Designing a minibinder against an Agromyces DUF6461 protein

The target is a DUF6461 domain-containing protein from Agromyces.

Target sequence: MSGPRVNVHALLEAFGPEAGALPDCYAEGSAASDWPLLVDAFRQTGWVVRWNSDGSPVLAETAASRLADGDSIRVHPTSSVQVNFFDWGEVAFDFDLRELTDQSAADAVCDVITLVGTALGRDVRAFGEGDTNNAALCFSVTDQRIGLRPSTAG

Starting binder: NERIIVPKEDFDDLLRRILEDVGKRGKILKAVLSEYSSLNPDYHEGVFLYIITVDDNGEEKVFRYKIRVFH

A model of the two together, with the target as the first chain:
Amino acid sequence: MSGPRVNVHALLEAFGPEAGALPDCYAEGSAASDWPLLVDAFRQTGWVVRWNSDGSPVLAETAASRLADGDSIRVHPTSSVQVNFFDWGEVAFDFDLRELTDQSAADAVCDVITLVGTALGRDVRAFGEGDTNNAALCFSVTDQRIGLRPSTAG
Amino acid sequence: NERIIVPKEDFDDLLRRILEDVGKRGKILKAVLSEYSSLNPDYHEGVFLYIITVDDNGEEKVFRYKIRVFH
């Protein structure tokens, strides 16, 4: 990736202490019809993508109905990073800050966020767990860029 | 939609209370619970609860809970 990178230390600082370690990410304005697009995008990556309930492969045509039945999709952009996708009325997912032990892991999470944003053509906003007011990490579809939200200046 | 953090020993009681409260608002048509855990088994578990109800007017509502369970 030749664009600007989000430094792993700055990323961890922006979300704060490890307590509450699962930021919540949302693809703004997304809906059930977006799941096949996203699953097709996952297939282009070569990432491991499986249903949490039984480990089976995720098929684009059945994803929306199975998510609506309460299953979730586990995505591994690398072997050390897990991202879980859920139907939250929008396309939603989380990641574990404790897995971001180096820059490569942080890059992997940012790659997932960027893929979601580009595949769906939507902003993706990641909020600290329990923080619904300010997204600490955002992909902007207008700018085609991911970045941290400044805490002191915009 | 709600986010809740609960100790493991309180999870079953929390789940029961949620279903009771939601059931007062309408007839529960569907309730599904999906569990997952971090790659590191020492980390907290993530649980989603998805509930669909229908009220006396025939209106359907969806209630979604993300529940963190800690040890």
């Amino acid at each position: 990736m030749s664009g600007p990178r989000v430094n792993v230390h700055a990323l961890l600082e922006a979300f704060g202490p490890e307590a509450g370690a699962l930021p919540d990410c949302y693809a703004e304005g997304s809906a059930a019809s977006d799941w096949p697009l996203l699953v097709d995008a996952f297939r282009q990556t070569g990432w491991v993508v499986r249903w949490n309930s039984d480990g089976s492969p995720v098929l684009a045509e059945t994803a929306a109905s199975r998510l609506a039945d309460g299953d979730s999709i586990r995505v591994h952009p690398t072997s050390s990073v897990q991202v879980n996708f859920f139907d939250w009325g929008e396309v939603a997912f989380d990641f574990d800050l404790r897995e971001l032990t180096d820059q490569s892991a942080a890059d992997a999470v940012c790659d997932v966020i960027t893929l979601v944003g580009t595949a769906l053509g939507r902003d993706v906003r990641a909020f600290g767990e329990g923080d619904t007011n300010n997204a600490a990490l955002c992909f902007s579809v207008t700018d085609q860029r991911i970045g941290l939200r400044p805490s002191t200046a915009g | 939609n709600e986010r809740i953090i609960v100790p493991k020993e309180d999870f079953d009681d929390l789940l029961r209370r949620i279903l009771e409260d939601v059931g007062k608002r309408g007839k529960i048509l569907k309730a599904v619970l999906s569990e997952y855990s971090s790659l590191n088994p020492d980390y907290h578990e993530g649980v989603f609860l998805y509930i669909i109800t229908v009220d006396d007017n025939g209106e359907e509502k969806v209630f979604r809970y993300k529940i963190r369970v800690f040890h």

All structures and outcomes here are computed from models of the binding interface, not measured.

Step 1 is R64S, in the binder's fourth strand. The arginine lies against target D87 and W88 and forms a salt bridge with D87. The mutation ranks lower than the starting design, which remains the template, the design on which each new mutation is made. The variant cannot be placed reliably on the target, perhaps because serine has neither the charge nor the reach of arginine.

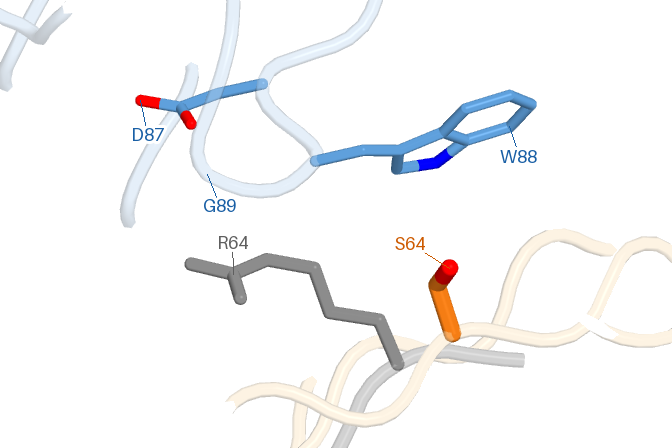
R64S is shown with the old side chain in gray, the new one in orange, and target D87, W88 and G89 in blue. Only one of the repeated predictions is pictured each time, with dashes for its possible hydrogen bonds; the text counts only contacts that most of the models share.

Step 2, N1E, changes the binder's N-terminal residue, which rests on target W88. The predicted effect is negative. The binding position becomes uncertain, and one possible reason is that an added negative charge suits this acidic surface poorly.

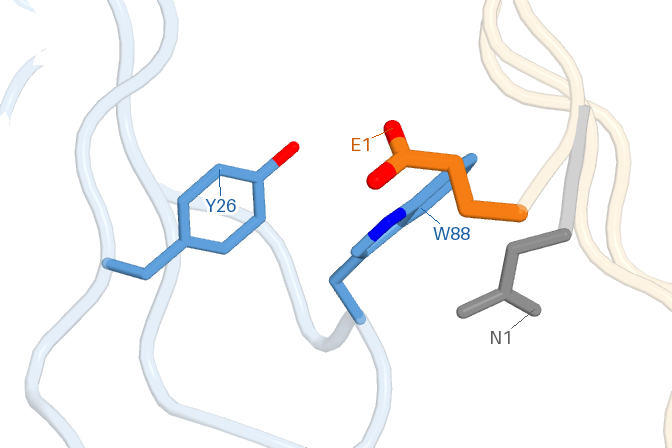
N1E is overlaid on the earlier design's pose, beside target Y26 and W88.

In step 3, K66E replaces a fourth-strand lysine that forms salt bridges with target D24 and D94 and touches W88. This is computed to be unfavorable. No dependable pose emerges, plausibly because glutamate turns attraction to the aspartates into repulsion.

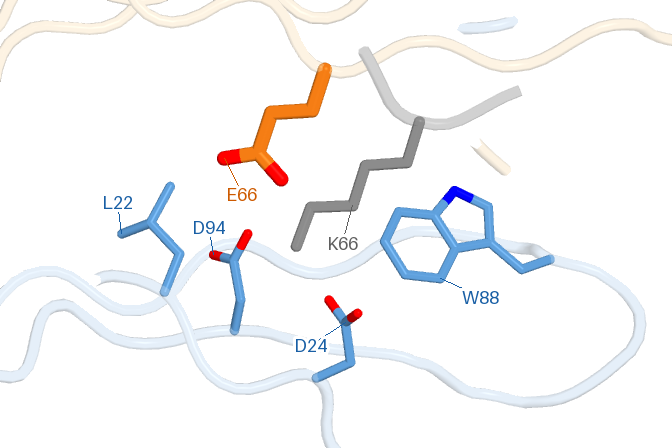
K66E is shown with target L22, D24, W88 and D94.

Step 4 is F48L, in the third strand, where phenylalanine sits against target F86 and W88. It ranks far higher and becomes the template. Leucine keeps both partners, but the binder shifts. Binder N1 leaves target W88 for a hydrogen bond to Y26 and contact with T132, while binder R3 trades its bonds to target D24 and Y26 for contact with E129. A smaller hydrophobic side chain may let the binder settle better against the aromatic patch.

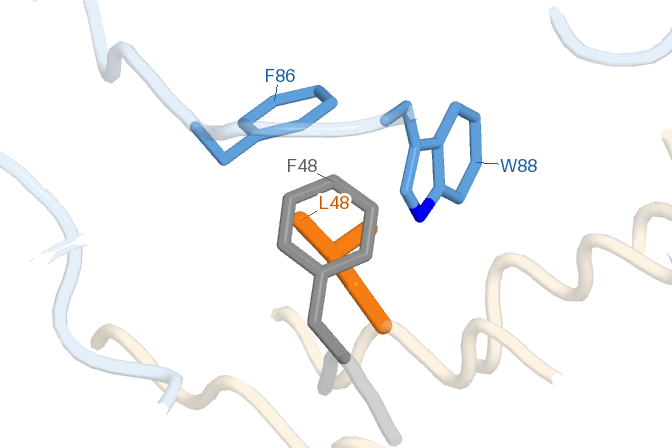
F48L is shown beside target F86 and W88.

Step 5, L39G, removes a loop side chain that nestles among target S80, V81, Q82 and E99. The predicted effect is negative. Glycine makes no lasting contact, and binder E35 loses its backbone hydrogen bond to target S72. The leucine probably anchors this loop, which glycine would also make more flexible.

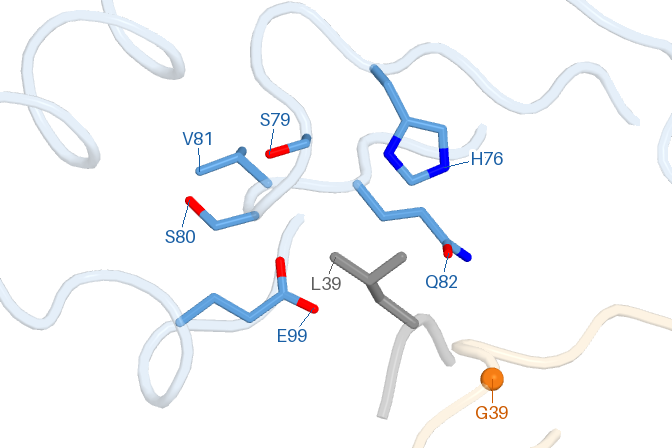
L39G is shown with target H76, S80, V81, Q82 and E99.

In step 6, Y43S alters the same loop, at a tyrosine that leans on target D96 and R98. The variant ranks lower. Serine holds no steady contact, suggesting that the long aromatic side chain is what spans the gap to this part of the target.

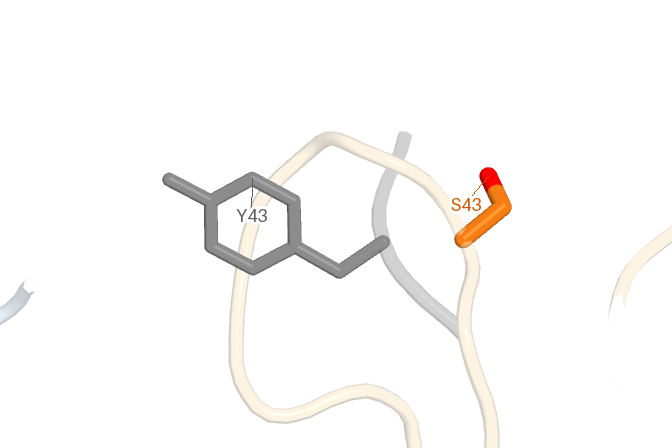
Y43S is shown with the old binder overlaid on the new pose and no target residue close enough to draw.

Step 7 is Y50T, at a third-strand tyrosine that touches target W88 in the template. It ranks about the same and is not kept. Threonine only grazes target A68 and G70, and the binder moves, returning its N1 to target W88 and its R3 to target D24 at the expense of other contacts. These gains and losses may roughly cancel.

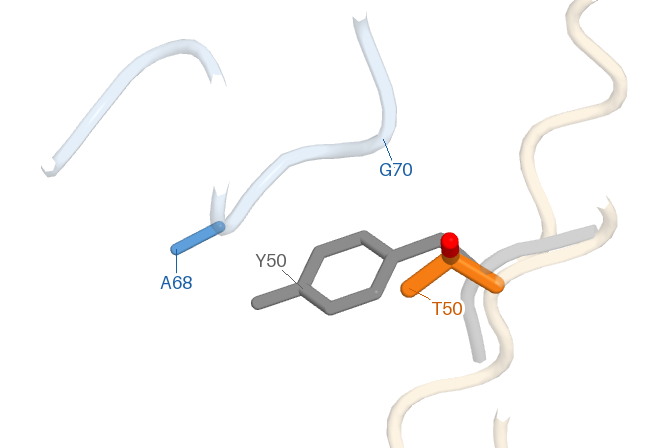
Y50T is shown near target A68 and G70, with the old binder overlaid on the new pose.

Step 8, L49S, changes the neighboring strand residue, which only brushes target W88. The mutation is computed to be unfavorable. Serine finds no stable partner, and binder L48 loses target F86 and W88, although binder R3 and K30 gain salt bridges. Leucine may help hold the strand against the aromatic patch, a role the added charge pairs apparently cannot replace.

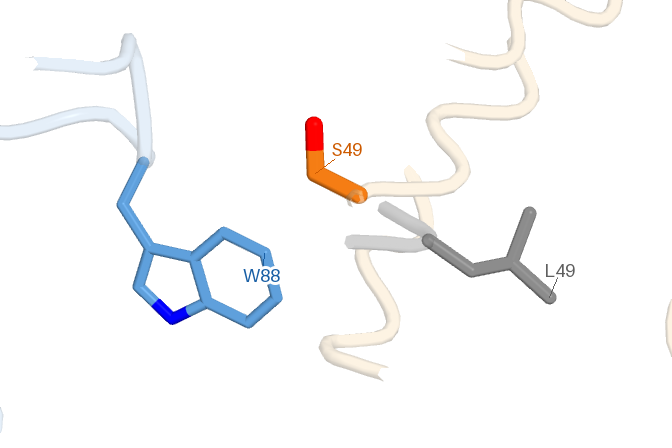
L49S is shown next to target W88.

Step 9 is K66Y. In this template the lysine pairs with target D24 and D94, hydrogen bonds to the L22 backbone, and touches L22, W88 and E129. The predicted effect is strongly negative. The variant has no trustworthy placement, probably because a neutral ring cannot stand in for a positive charge among acidic residues.

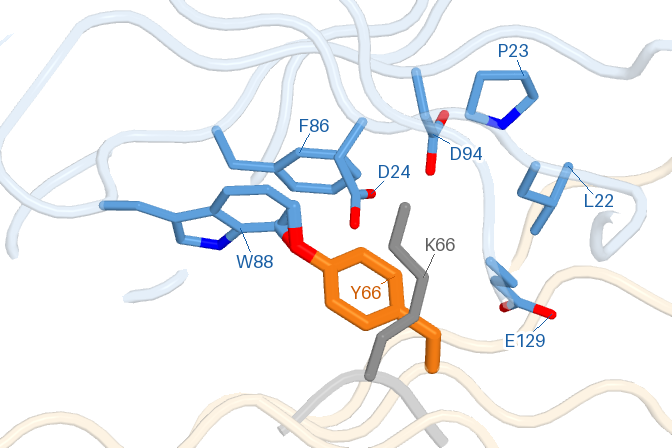
K66Y is shown among target L22, D24, F86, W88, D94 and E129.

In step 10, R64N replaces an arginine that now lies along target W88 and hydrogen bonds to its backbone. It ranks far lower. As with serine, the binding position is unresolved. Asparagine can donate hydrogen bonds, so the missing property is more likely length or positive charge.

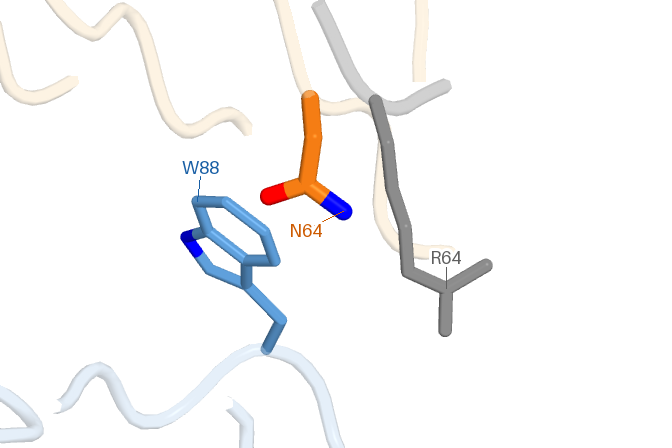
R64N is shown beside target W88.

Step 11 is H44Y, at a loop histidine in glancing contact with target L22 and R98. This is computed to be unfavorable. Tyrosine reaches target G20, but hydrogen bonds from binder E35 to target S72 and from binder K66 to target L22 disappear. The larger ring may gain its contact by disturbing the fit elsewhere.

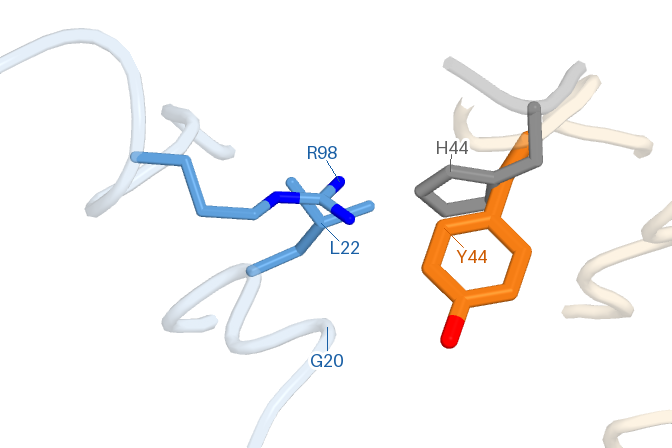
H44Y is shown with target G20, L22 and R98.

Step 12, S34Y, changes a second-strand serine that touches target G70 and hydrogen bonds to its backbone. The variant ranks lower. Tyrosine meets target S53, G70 and D71, but the hydrogen bond is gone and the binder shifts. There may be too little room for a ring without displacing the strand.

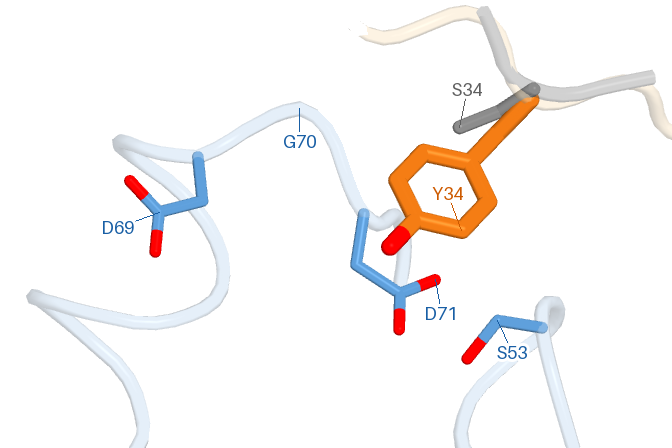
S34Y is shown near target S53, D69, G70 and D71, with the old binder overlaid on the new pose.

Step 13 is R68K, in the fourth strand. The arginine touches target L22 and forms a salt bridge with E129, while lying near the like-charged target R98. The predicted effect is about neutral, and the template keeps arginine. Lysine loses the L22 contact but preserves the salt bridge, which suggests that charge matters more than exact shape here.

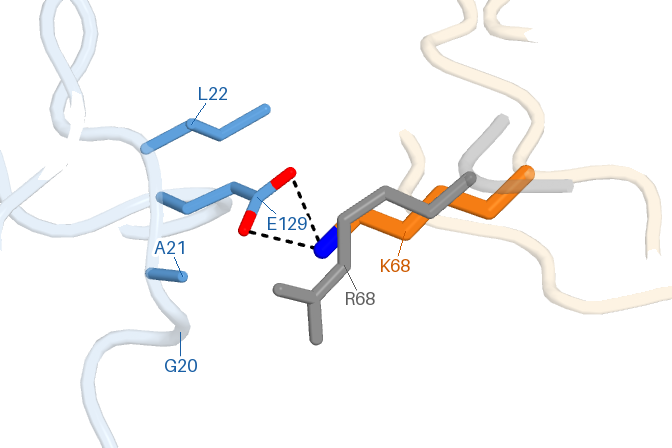
R68K is shown with target G20, A21, L22 and E129.

In step 14, K66W puts tryptophan in place of the lysine that bridges target D24 and D94 beside W88. It is computed to be highly unfavorable. Again the binder cannot be positioned with confidence. Glutamate, tyrosine and tryptophan all remove the positive charge, the simplest explanation for their shared outcome.

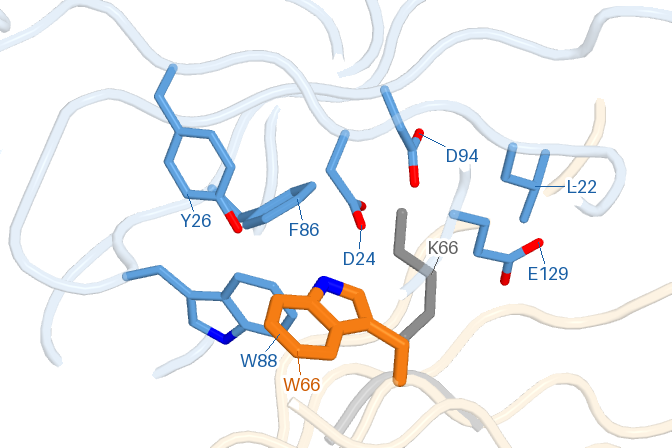
K66W is overlaid on the earlier design's pose, among target D24, Y26, F86, W88 and D94.

Step 15 is Y50I, again at the third-strand tyrosine that contacts target W88. The predicted effect is positive, and the template becomes F48L/Y50I. Isoleucine has no steady target contact. The binder shifts so that its N1 rests on target W88 and hydrogen bonds to that backbone, and its R3 meets target D24. Threonine produces similar changes without a gain, so these contacts do not explain the difference. Isoleucine's greater hydrophobicity might support the binder's own sheet.

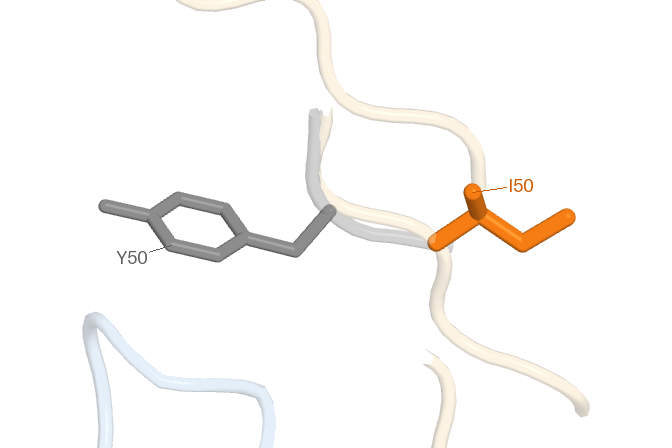
Y50I is shown with the old binder overlaid on the new pose and no target residue within drawing range.

Step 16, S34G, removes the second-strand hydroxyl that hydrogen bonds to the backbone of target G70. It ranks higher and is carried into the template. Glycine only skims G70, while binder I51 moves from target G70 to A68 and binder R64 loses a hydrogen bond to the target D87 backbone. Together with S34Y, this suggests that a small size is worth more here than a hydrogen bond.

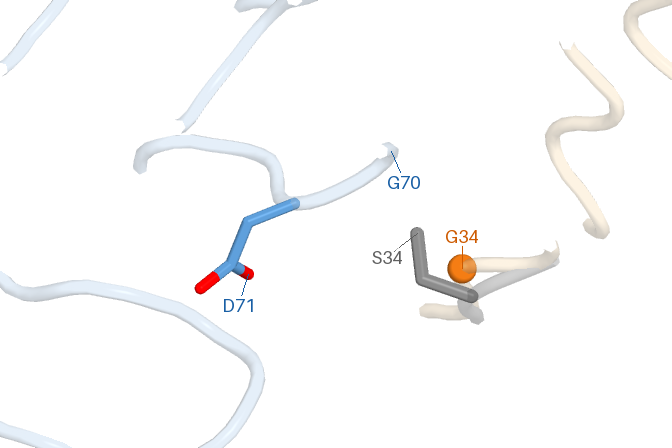
S34G is shown beside target G70 and D71.

Step 17 repeats L39G on the new template, where the loop leucine contacts target S80, Q82 and E99. This time it ranks far lower. Glycine again holds nothing, and the losses spread: binder E45 loses its salt bridge to target R98, and binder L49 and I51 leave target F86 and A68, respectively. The leucine appears to steady the interface well beyond its own loop.

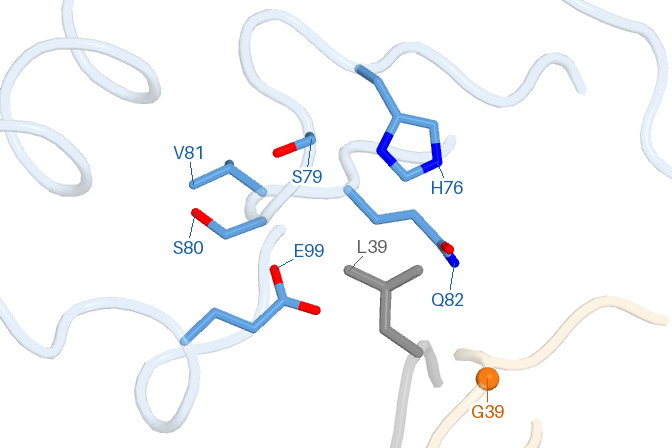
L39G is shown among target H76, S79, S80, V81, Q82 and E99.

Step 18 revisits Y43S, with the loop tyrosine now resting on target R98. The mutation is computed to be unfavorable. Serine does hydrogen bond to R98, but binder E45 loses its salt bridge to that residue, and binder Y36 and L49 lose packing against target D94 and F86, respectively. A small polar contact seems a poor substitute for the ring's broad surface.

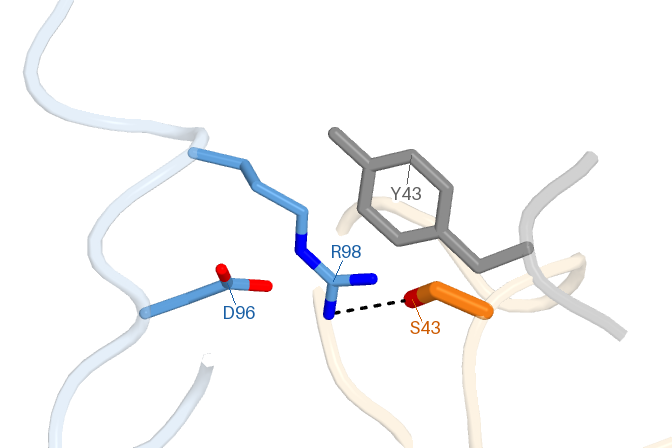
Y43S is shown with target D96 and R98.

The best design overall is S34G/F48L/Y50I, which ranks far higher than the starting binder and has a confidently predicted interface.

Final binder: NERIIVPKEDFDDLLRRILEDVGKRGKILKAVLGEYSSLNPDYHEGVLLIIITVDDNGEEKVFRYKIRVFH

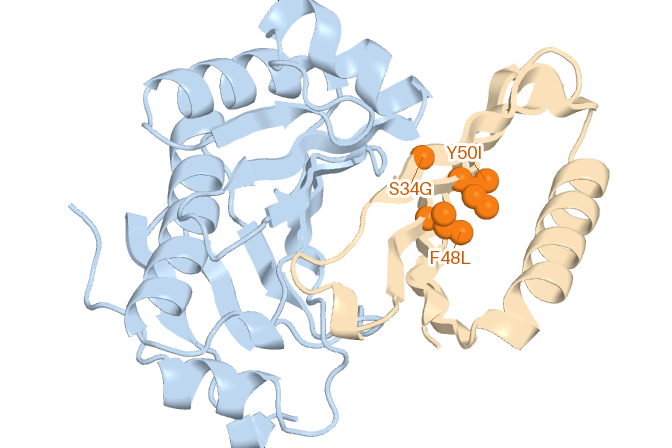
The whole final complex is shown with the target in pale blue, the binder in pale orange, and the side chains that differ from the start as orange spheres.

The predictions favor a binder that presents positive charge from its fourth strand to this acidic target. Binder K66 pairs with target D24 and D94, binder R64 lies against target D87 and W88, and either arginine or lysine at binder position 68 meets target E129. In the binder's loop, they favor hydrophobic L39 against target S80, Q82 and E99, and aromatic Y43 against target R98. Binder R3, K30, Y36 and E45 add polar contacts in the final model, though no mutation tests them.

Along the binder's sheet, the predictions favor moderate hydrophobic side chains, with leucine at 48 and 49 and isoleucine at 50, and glycine at 34 opposite target G70. They disfavor acidic residues at binder positions 1 and 66, tyrosine at 34 or 44, aromatic rings at 66, and trimming the side chains at 39, 43, 49 or 64.